User: How can a binder cover a sheet where exposed aromatic and aliphatic side chains lie among charged ones? The target is small ribosomal subunit protein bS6 from the Microgenomates group.

Target sequence: MQEYELTLVLAQKTSAAKKKAFLGKFGKLVETLKGKLMKTEDWGELELATRIKKEGGGNFLHFILELEKTDTKKLEDKLRLEDEVIRYLLVKSNK

Starting minibinder: GYTINFVLIGARNIEINVLVIQDDDGRRVERRAEPAGDPNRYSVTLDSDDPFAMVIRAGDRRFASLRLEDEPPPTTLTLDFTQ

Modelled complex:
Amino acid sequence: MQEYELTLVLAQKTSAAKKKAFLGKFGKLVETLKGKLMKTEDWGELELATRIKKEGGGNFLHFILELEKTDTKKLEDKLRLEDEVIRYLLVKSNK
Amino acid sequence: GYTINFVLIGARNIEINVLVIQDDDGRRVERRAEPAGDPNRYSVTLDSDDPFAMVIRAGDRRFASLRLEDEPPPTTLTLDFTQ
């Protein structure tokens, strides 16, 4: 098991109900991969900084989770299938 | 180190603090951006140009940036207060 930090951006127009449904689905996904969801942070709606033009904004969620190294691709593949997820970053935590 | 410049549109002479989550060293890092010559320009130095998530608190506004592995690392980010 390795610890990861996942920053997830949901589309700006994602409703509170869809956000809650996503969080439930995400928790089950982590459990299915035999991972452990350590912490969930709701960073709320944030504007995206841009180098030339703004790229908009989104609803930001941050997670600390444990997952087998070999299962990170499975997690990312599932996230790519979620319509409300417009961007994500998964980084290894150096704990 | 890796330096990112902030260019402010519609603001100047404000406090800018960043929270950075980066693969290098593994810790959440908080930094204050330093003035960079002009009143609307600031800079911050990260430990590396590895992928990162960044939350930027600038005055009473909050901005974010994600640098993904397959993107060139940014050298300048625009913080637009006119929106």

Expert: It has to bury the greasy patches while leaving the charges paired or in water. Every structure and binding outcome here is a computational prediction, not a measurement.

The binder's fifth strand pairs its backbone with target Glu47 and Ala49, and its sixth with target Thr50. Binder Ile21, Val55 and Leu66 cover a surface that includes target Trp43, Val9 and Phe60, while binder Arg28, Arg61 and Glu71 form salt bridges. This design is the initial running best.

User: Is it true that the binder edits Val55Leu, Phe63Trp and Glu71Arg would leave binding unaffected?

Expert: Yes, predicted binding is essentially unaffected, so the starting design stays. In the binder's fourth strand, Leu55 keeps target Trp43 and also reaches Leu46. In the fifth, Trp63 adds target Ala49 to its contact with Glu47. Reversing the charge at loop position 71 removes the salt bridge to target Arg87. The extra packing may offset that loss.

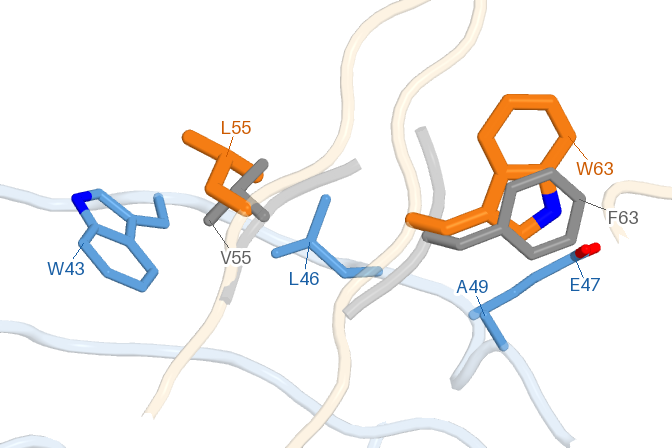
Phe63Trp and Val55Leu near target Trp43, Leu46, Glu47 and Ala49, with old side chains gray, new ones orange and target residues blue. Only one of the repeated predictions is pictured each time, with dashes for its possible hydrogen bonds; only those that persist from model to model count as bonds in the text.

User: Say whether Gly26Thr, Arg28His and Thr78Tyr raise binding.

Expert: They don't; they are predicted to lower it. Binder loop residue Thr26 gains hydrogen bonds to target Glu5 and Ser93, while His28 trades salt bridges with target Glu5 and Glu41 for a hydrogen bond to Glu5. In the sixth strand, Tyr78 rests against target Arg51 and Ile52 and keeps the strand pairing, but loses threonine's other hydrogen bonds to the target backbone. The new contacts apparently fail to repay the losses.

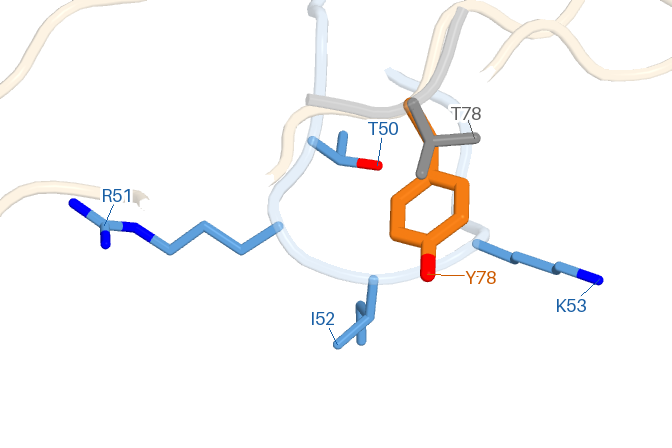
Thr78Tyr beside target Thr50, Arg51, Ile52 and Lys53.

User: What would you expect Arg61Lys with Thr78Tyr to do to binding, if anything?

Expert: Probably weaken it greatly, according to the prediction. Lys61, in the binder's fifth strand, still pairs with target Glu47. Tyr78 again swaps hydrogen bonds for packing, here on target Arg51, Ile52 and Lys53. Lysine may be a poor substitute for arginine's broad, flat charged group, though neither edit is tested alone.

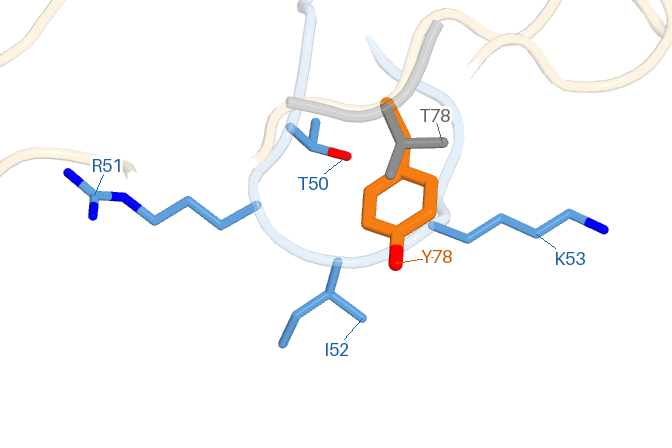
Thr78Tyr with target residues Thr50 through Lys53.

User: Should the Val55Ser, Arg67Gly variant be considered a downgrade from the running best?

Expert: Yes, a predicted downgrade. Binder Ser55 still meets target Trp43, but offers the ring less nonpolar surface. Binder Arg67 only grazes target Leu89, so glycine there may matter more by loosening the fifth strand. Consistent with that, neighboring Leu66 loses target Thr7 and Phe60.

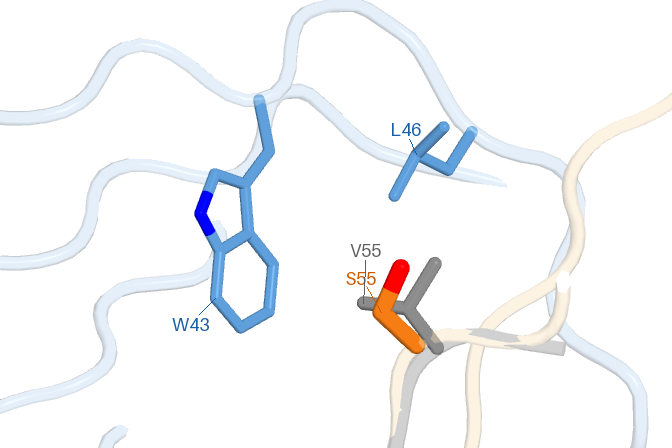
Val55Ser beside target Trp43 and Leu46.

User: Is it true that Leu68Phe and Pro72Asp would leave binding unchanged?

Expert: No, modelled binding drops. Both sit in a binder loop. Phe68 lies against target Arg87 and Leu89, as leucine does, and Asp72 gives up proline's faint contact with target Arg51. Binder Leu66 again loses target Thr7 and Phe60, so the larger ring or a more flexible loop may disturb nearby packing.

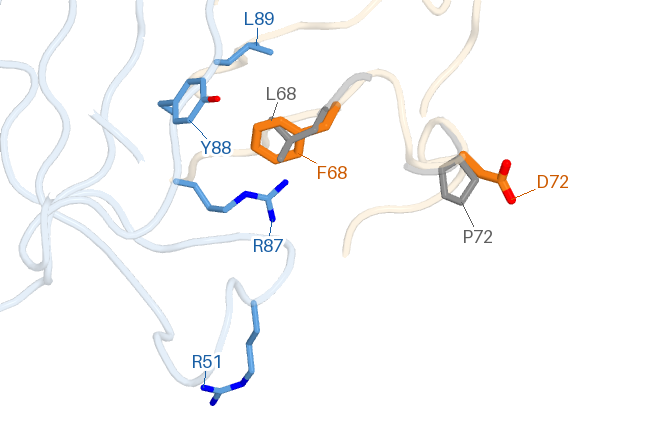
Leu68Phe and Pro72Asp with target Arg51, Arg87, Tyr88 and Leu89.

User: Say whether Thr45Glu, Thr76Phe and Leu77Arg raise binding.

Expert: They don't; computed binding falls. Position 45, in the binder's third strand, has no lasting target contact either way. In the sixth, Phe76 settles on target Ala49, while Arg77 exchanges packing there for a backbone hydrogen bond and gains a salt bridge to target Glu47. Binder Thr78 loses its backbone pairing with target Thr50, suggesting that the strand shifts unfavorably.

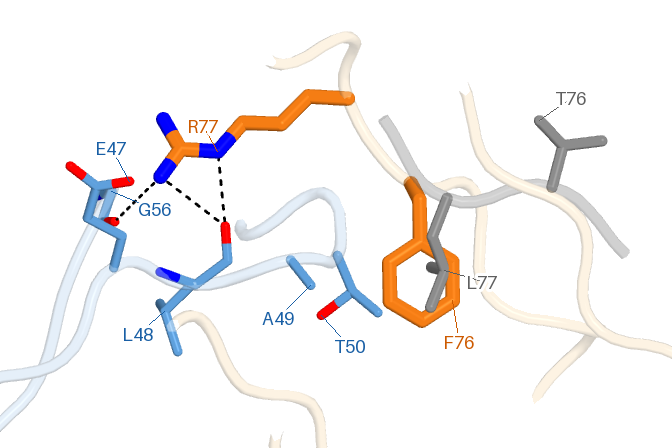
Leu77Arg and Thr76Phe near target Glu47, Ala49 and Thr50, with the old binder laid onto the new pose.

User: What would you expect from Arg28Val, Arg31Tyr and Thr78Ala?

Expert: Probably much weaker binding, as the prediction finds no reliable placement for the binder. Valine cannot form binder Arg28's salt bridges, and alanine lacks the hydroxyl that binder Thr78 can offer the target backbone at Thr50 and Arg51. Binder loop residue Arg31 has no stable contact to lose. Which edit matters most is unclear.

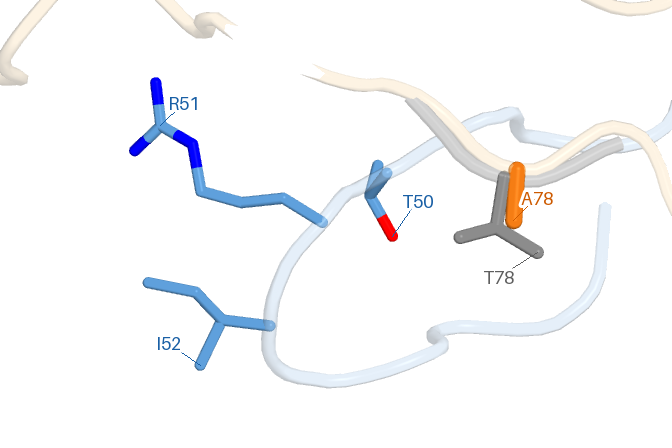
Thr78Ala with target Thr50, Arg51 and Ile52.

User: Is the Ile21Phe, Asp25Asn, Gly26Asn variant a downgrade?

Expert: Yes, it is modelled as a downgrade. In the binder's second strand, Phe21 retains target Trp43 and His62 but loses Glu5. In the following loop, Asn25 still only brushes target Asn94, and Asn26 holds no contact. Binder Leu66 also loses target Thr7. A flat ring may fit position 21 less well than branched isoleucine.

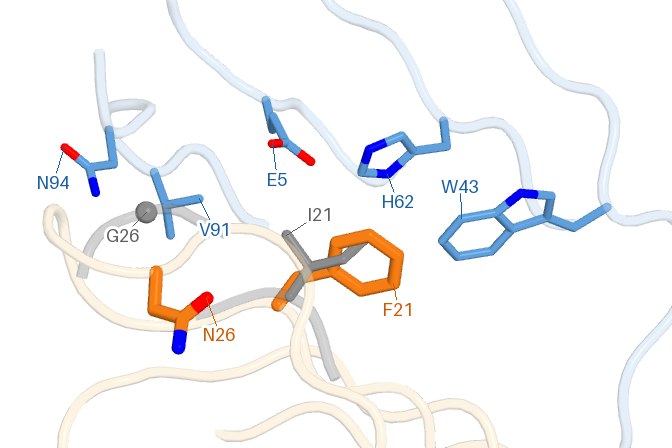
Ile21Phe and Gly26Asn with target Glu5, Trp43, His62 and Asn94.

User: Is it true that Arg62Val and Leu68Phe would leave binding unaffected?

Expert: No, predicted binding drops sharply, and the complex becomes uncertain. In the running best, fifth-strand Arg62 hydrogen-bonds to the backbone of target Trp43 and lies along Leu46. Valine has neither that reach nor a side-chain donor. This may explain the drop, although Leu68Phe could contribute.

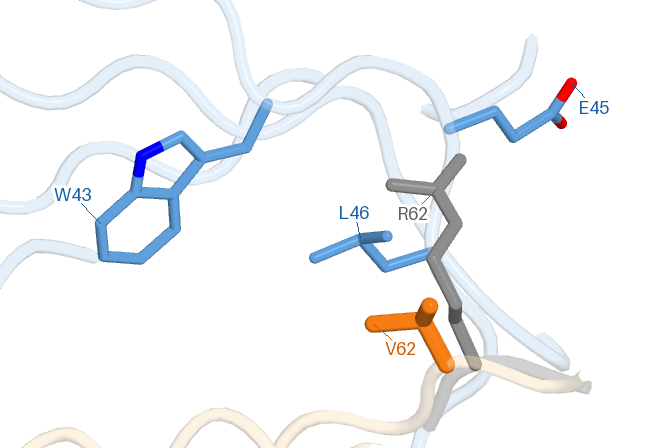
Arg62Val with target Trp43, Glu45 and Leu46.

User: Say whether Gly26Ser and Arg28Asn raise binding.

Expert: They do in the prediction, and this variant becomes the running best. In the binder loop, Asn28 gives up the salt bridges to target Glu5 and Glu41, Ser26 grazes target Lys95, and Asp24 now meets target Asn94. These contacts don't readily explain the gain, but those salt bridges appear dispensable.

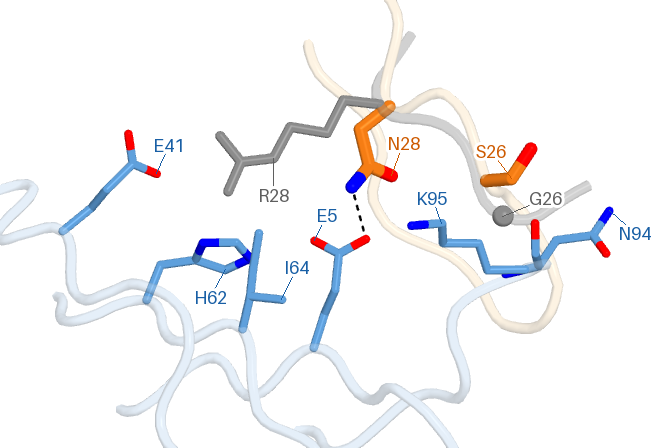
Arg28Asn and Gly26Ser with target Glu5, Glu41, Asn94 and Lys95.

User: What would you expect Arg61Ala, Leu66Tyr and Pro72Gln to do?

Expert: The expectation is far weaker binding. Binder Ala61 loses the salt bridge to target Glu47, and Gln72 loses a backbone hydrogen bond that proline makes to target Arg51 in the running best. Fifth-strand Tyr66 keeps leucine's current partners, target Val9, Phe60 and Arg87, but binder Leu68 loses target Leu89. Both lost polar contacts and added bulk could contribute.

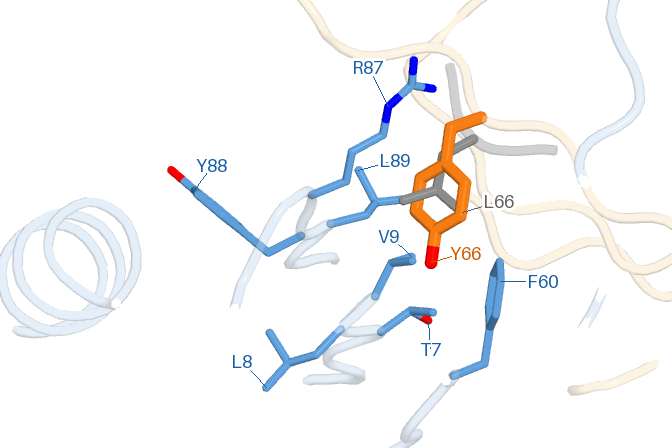
Leu66Tyr among target Thr7, Val9, Phe60, Arg87 and Leu89.

User: Should Arg61Lys with Leu68Arg be considered a downgrade?

Expert: Yes, a large predicted downgrade. Binder Lys61 preserves the bridge to target Glu47, but Arg68 hardly reaches target Arg87 and Leu89, which leucine covers. Binder Leu66 also loses target Arg87. A positive charge beside that arginine is plausibly unfavorable, though Arg61Lys also appears in an earlier steep drop.

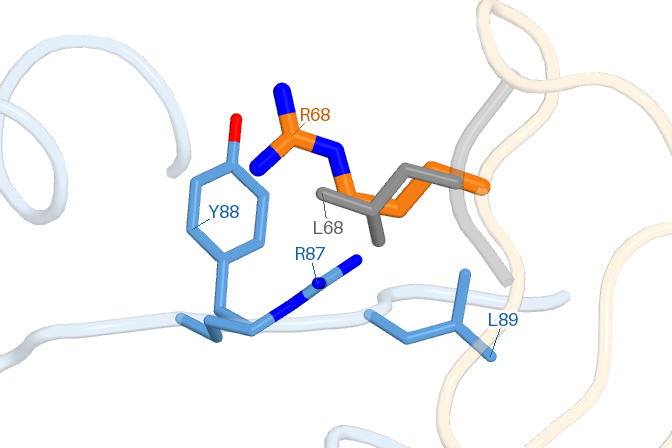
Leu68Arg beside target Arg87, Tyr88 and Leu89.

User: Is it true that Gln22Glu and Ser26Asn would make no difference?

Expert: No, computed binding drops. Both are binder loop edits. Glu22 adds a negative charge while still only skimming target Val91 and Lys92. Asn26 rests on target Asn94, replacing serine's light touch on Lys95. The contacts offer no clear reason for the decline.

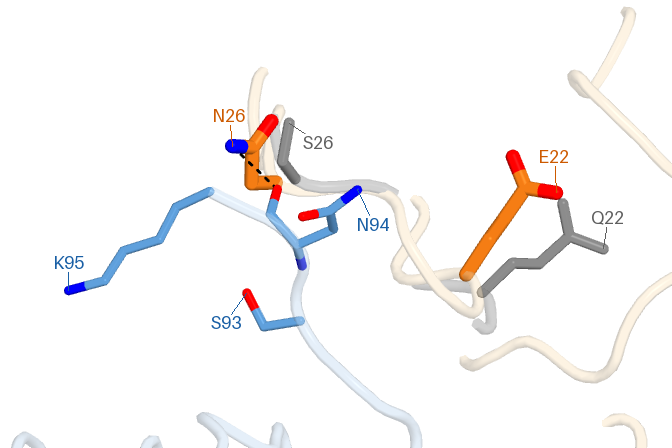
Ser26Asn and Gln22Glu with target Ser93, Asn94 and Lys95.

User: Say whether Ile21Ala and Glu71Tyr raise binding.

Expert: They don't; predicted binding falls steeply, with no dependable bound arrangement. Alanine removes most of the side chain with which binder Ile21 covers target Glu5, Trp43 and His62. Tyrosine removes the charge that pairs with target Arg87. Since the Glu71Arg variant loses that bridge and holds level, Ile21Ala is the likelier cause, though it is not isolated.

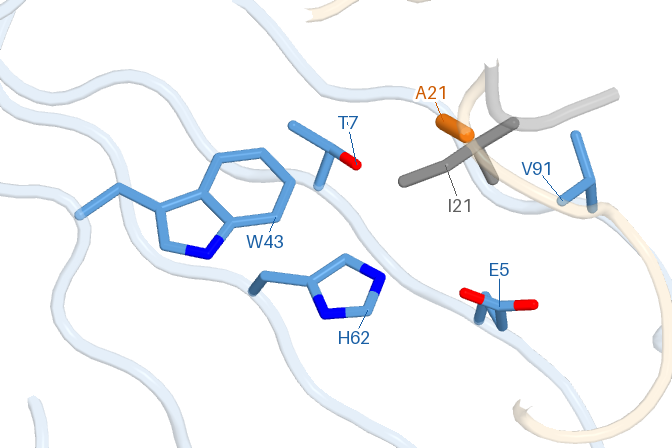
Ile21Ala near target Glu5, Trp43 and His62, with the variant laid onto the earlier design's pose.

User: What would you expect from Asn28Val and Leu77Arg?

Expert: Probably a large loss in modelled binding. Binder position 28 makes no lasting contact before or after. Arg77 lies on target Ala49, as leucine does, this time without a salt bridge. Binder Asp24 loses target Asn94, and binder Leu66 loses target Arg87. A charged side chain may suit the small nonpolar patch at Ala49 poorly.

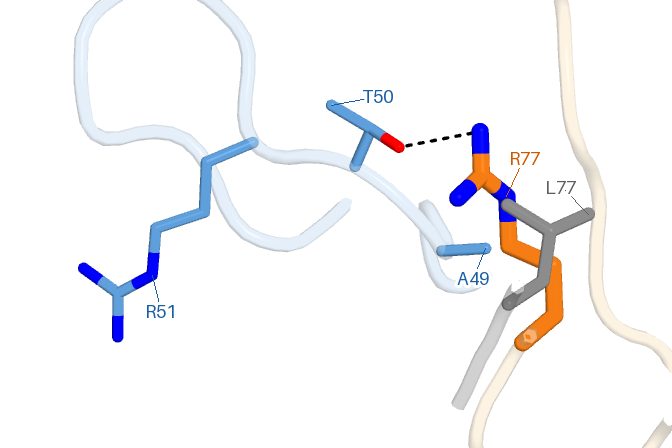
Leu77Arg beside target Ala49, Thr50 and Arg51.

User: Is the Ala64Gly, Leu68Thr, Leu77Tyr variant a downgrade?

Expert: No, a predicted upgrade, and it becomes the running best. Fifth-strand Gly64 keeps its backbone pairing with target Glu47 and Ala49 but loses alanine's packing on Leu46 and Phe60. Binder Thr68 keeps target Arg87 but not Leu89, and Tyr77 stays on target Ala49. Elsewhere, binder Leu19 gains target Trp43, while binder Thr78 loses its hydrogen bonds to target Thr50. Smaller side chains may let the sheets settle differently, but the contacts don't establish that or single out an edit.

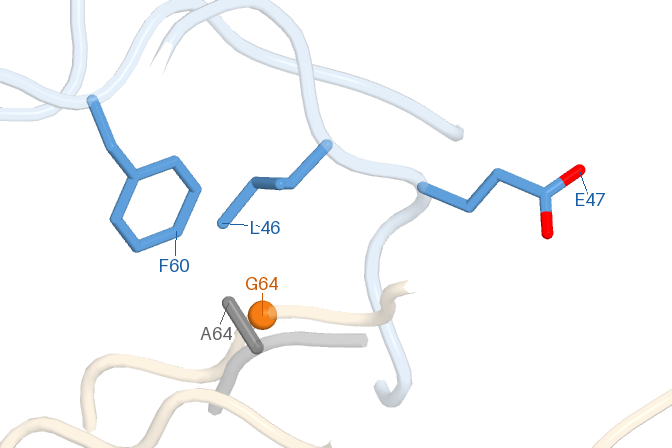
Ala64Gly with target Leu46, Glu47 and Phe60.

User: Is it true that Ala53Tyr and Thr68Trp would leave binding unaffected?

Expert: No, expected binding drops greatly, and the binder's position is unresolved. In the running best, fourth-strand Ala53 sits against target Thr7, and binder Thr68 against target Arg87. Large rings in place of these small side chains may hold the surfaces apart.

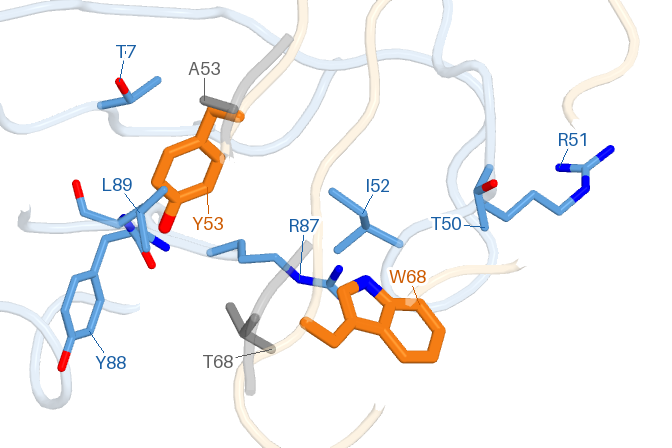
Ala53Tyr and Thr68Trp near target Thr7, Arg87 and Leu89, with the variant laid onto the earlier design's pose.

User: Say whether Gln22Trp, Ala53His and Arg62Trp raise binding.

Expert: They don't; they lower predicted binding severely, leaving no trustworthy pose. Binder Gln22 has only a glancing contact with target Val91 to lose. His53 may crowd target Thr7, and Trp62 is unlikely to reproduce arginine's hydrogen bond to the backbone of target Trp43. Their separate effects are unknown.

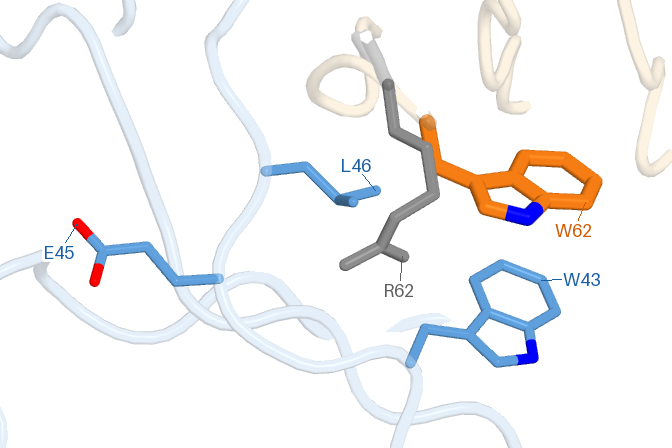
Arg62Trp near target Trp43, Glu45 and Leu46, with the variant laid onto the earlier design's pose.

User: Which design is best overall?

Expert: The one carrying Gly26Ser, Arg28Asn, Ala64Gly, Leu68Thr and Leu77Tyr. It is predicted to be far better than the start, with a confidently modelled interface.

Final sequence: GYTINFVLIGARNIEINVLVIQDDDSRNVERRAEPAGDPNRYSVTLDSDDPFAMVIRAGDRRFGSLRTEDEPPPTTYTLDFTQ

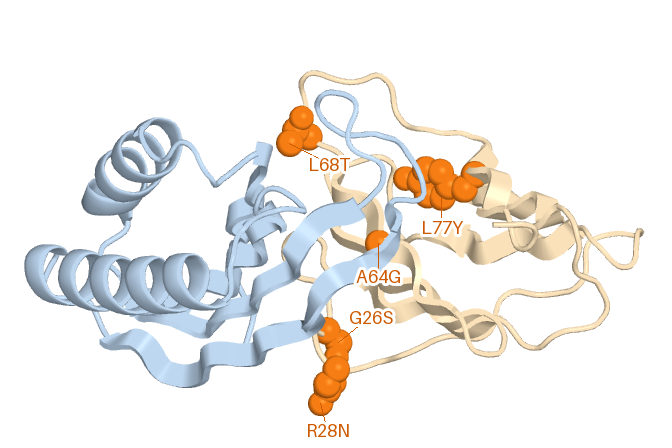
The whole final complex, with the target pale blue, the binder pale orange and side chains that differ from the start as orange spheres.

User: What does this target want from a binder?

Expert: The predictions favor backbone pairing with target Glu47 and Ala49 through a very small residue at binder position 64, supported by aliphatic packing. Binder Leu19, Ile21 and Val55 gather on target Trp43, small Ala53 meets target Thr7, and Leu66 spans target Thr7, Val9 and Arg87 through Leu89.

Around that core, they favor keeping binder Arg61 for target Glu47 and binder Arg62 for the backbone of target Trp43. Binder Glu71 pairs with target Arg87 but may be replaceable. The best design has compact threonine at 68, uncharged tyrosine at 77, and small polar residues at 26 and 28. It also retains Thr78, since every variant replacing it fares worse, even though its starting contacts do not persist.

Because the edits come in groups, lessons about single positions are inferences. Within that limit, the predictions argue against rings at binder positions 53 and 68, arginine at 68 or 77, shrinking Ile21 or Val55, and replacing Arg61 or Arg62, even with lysine at 61.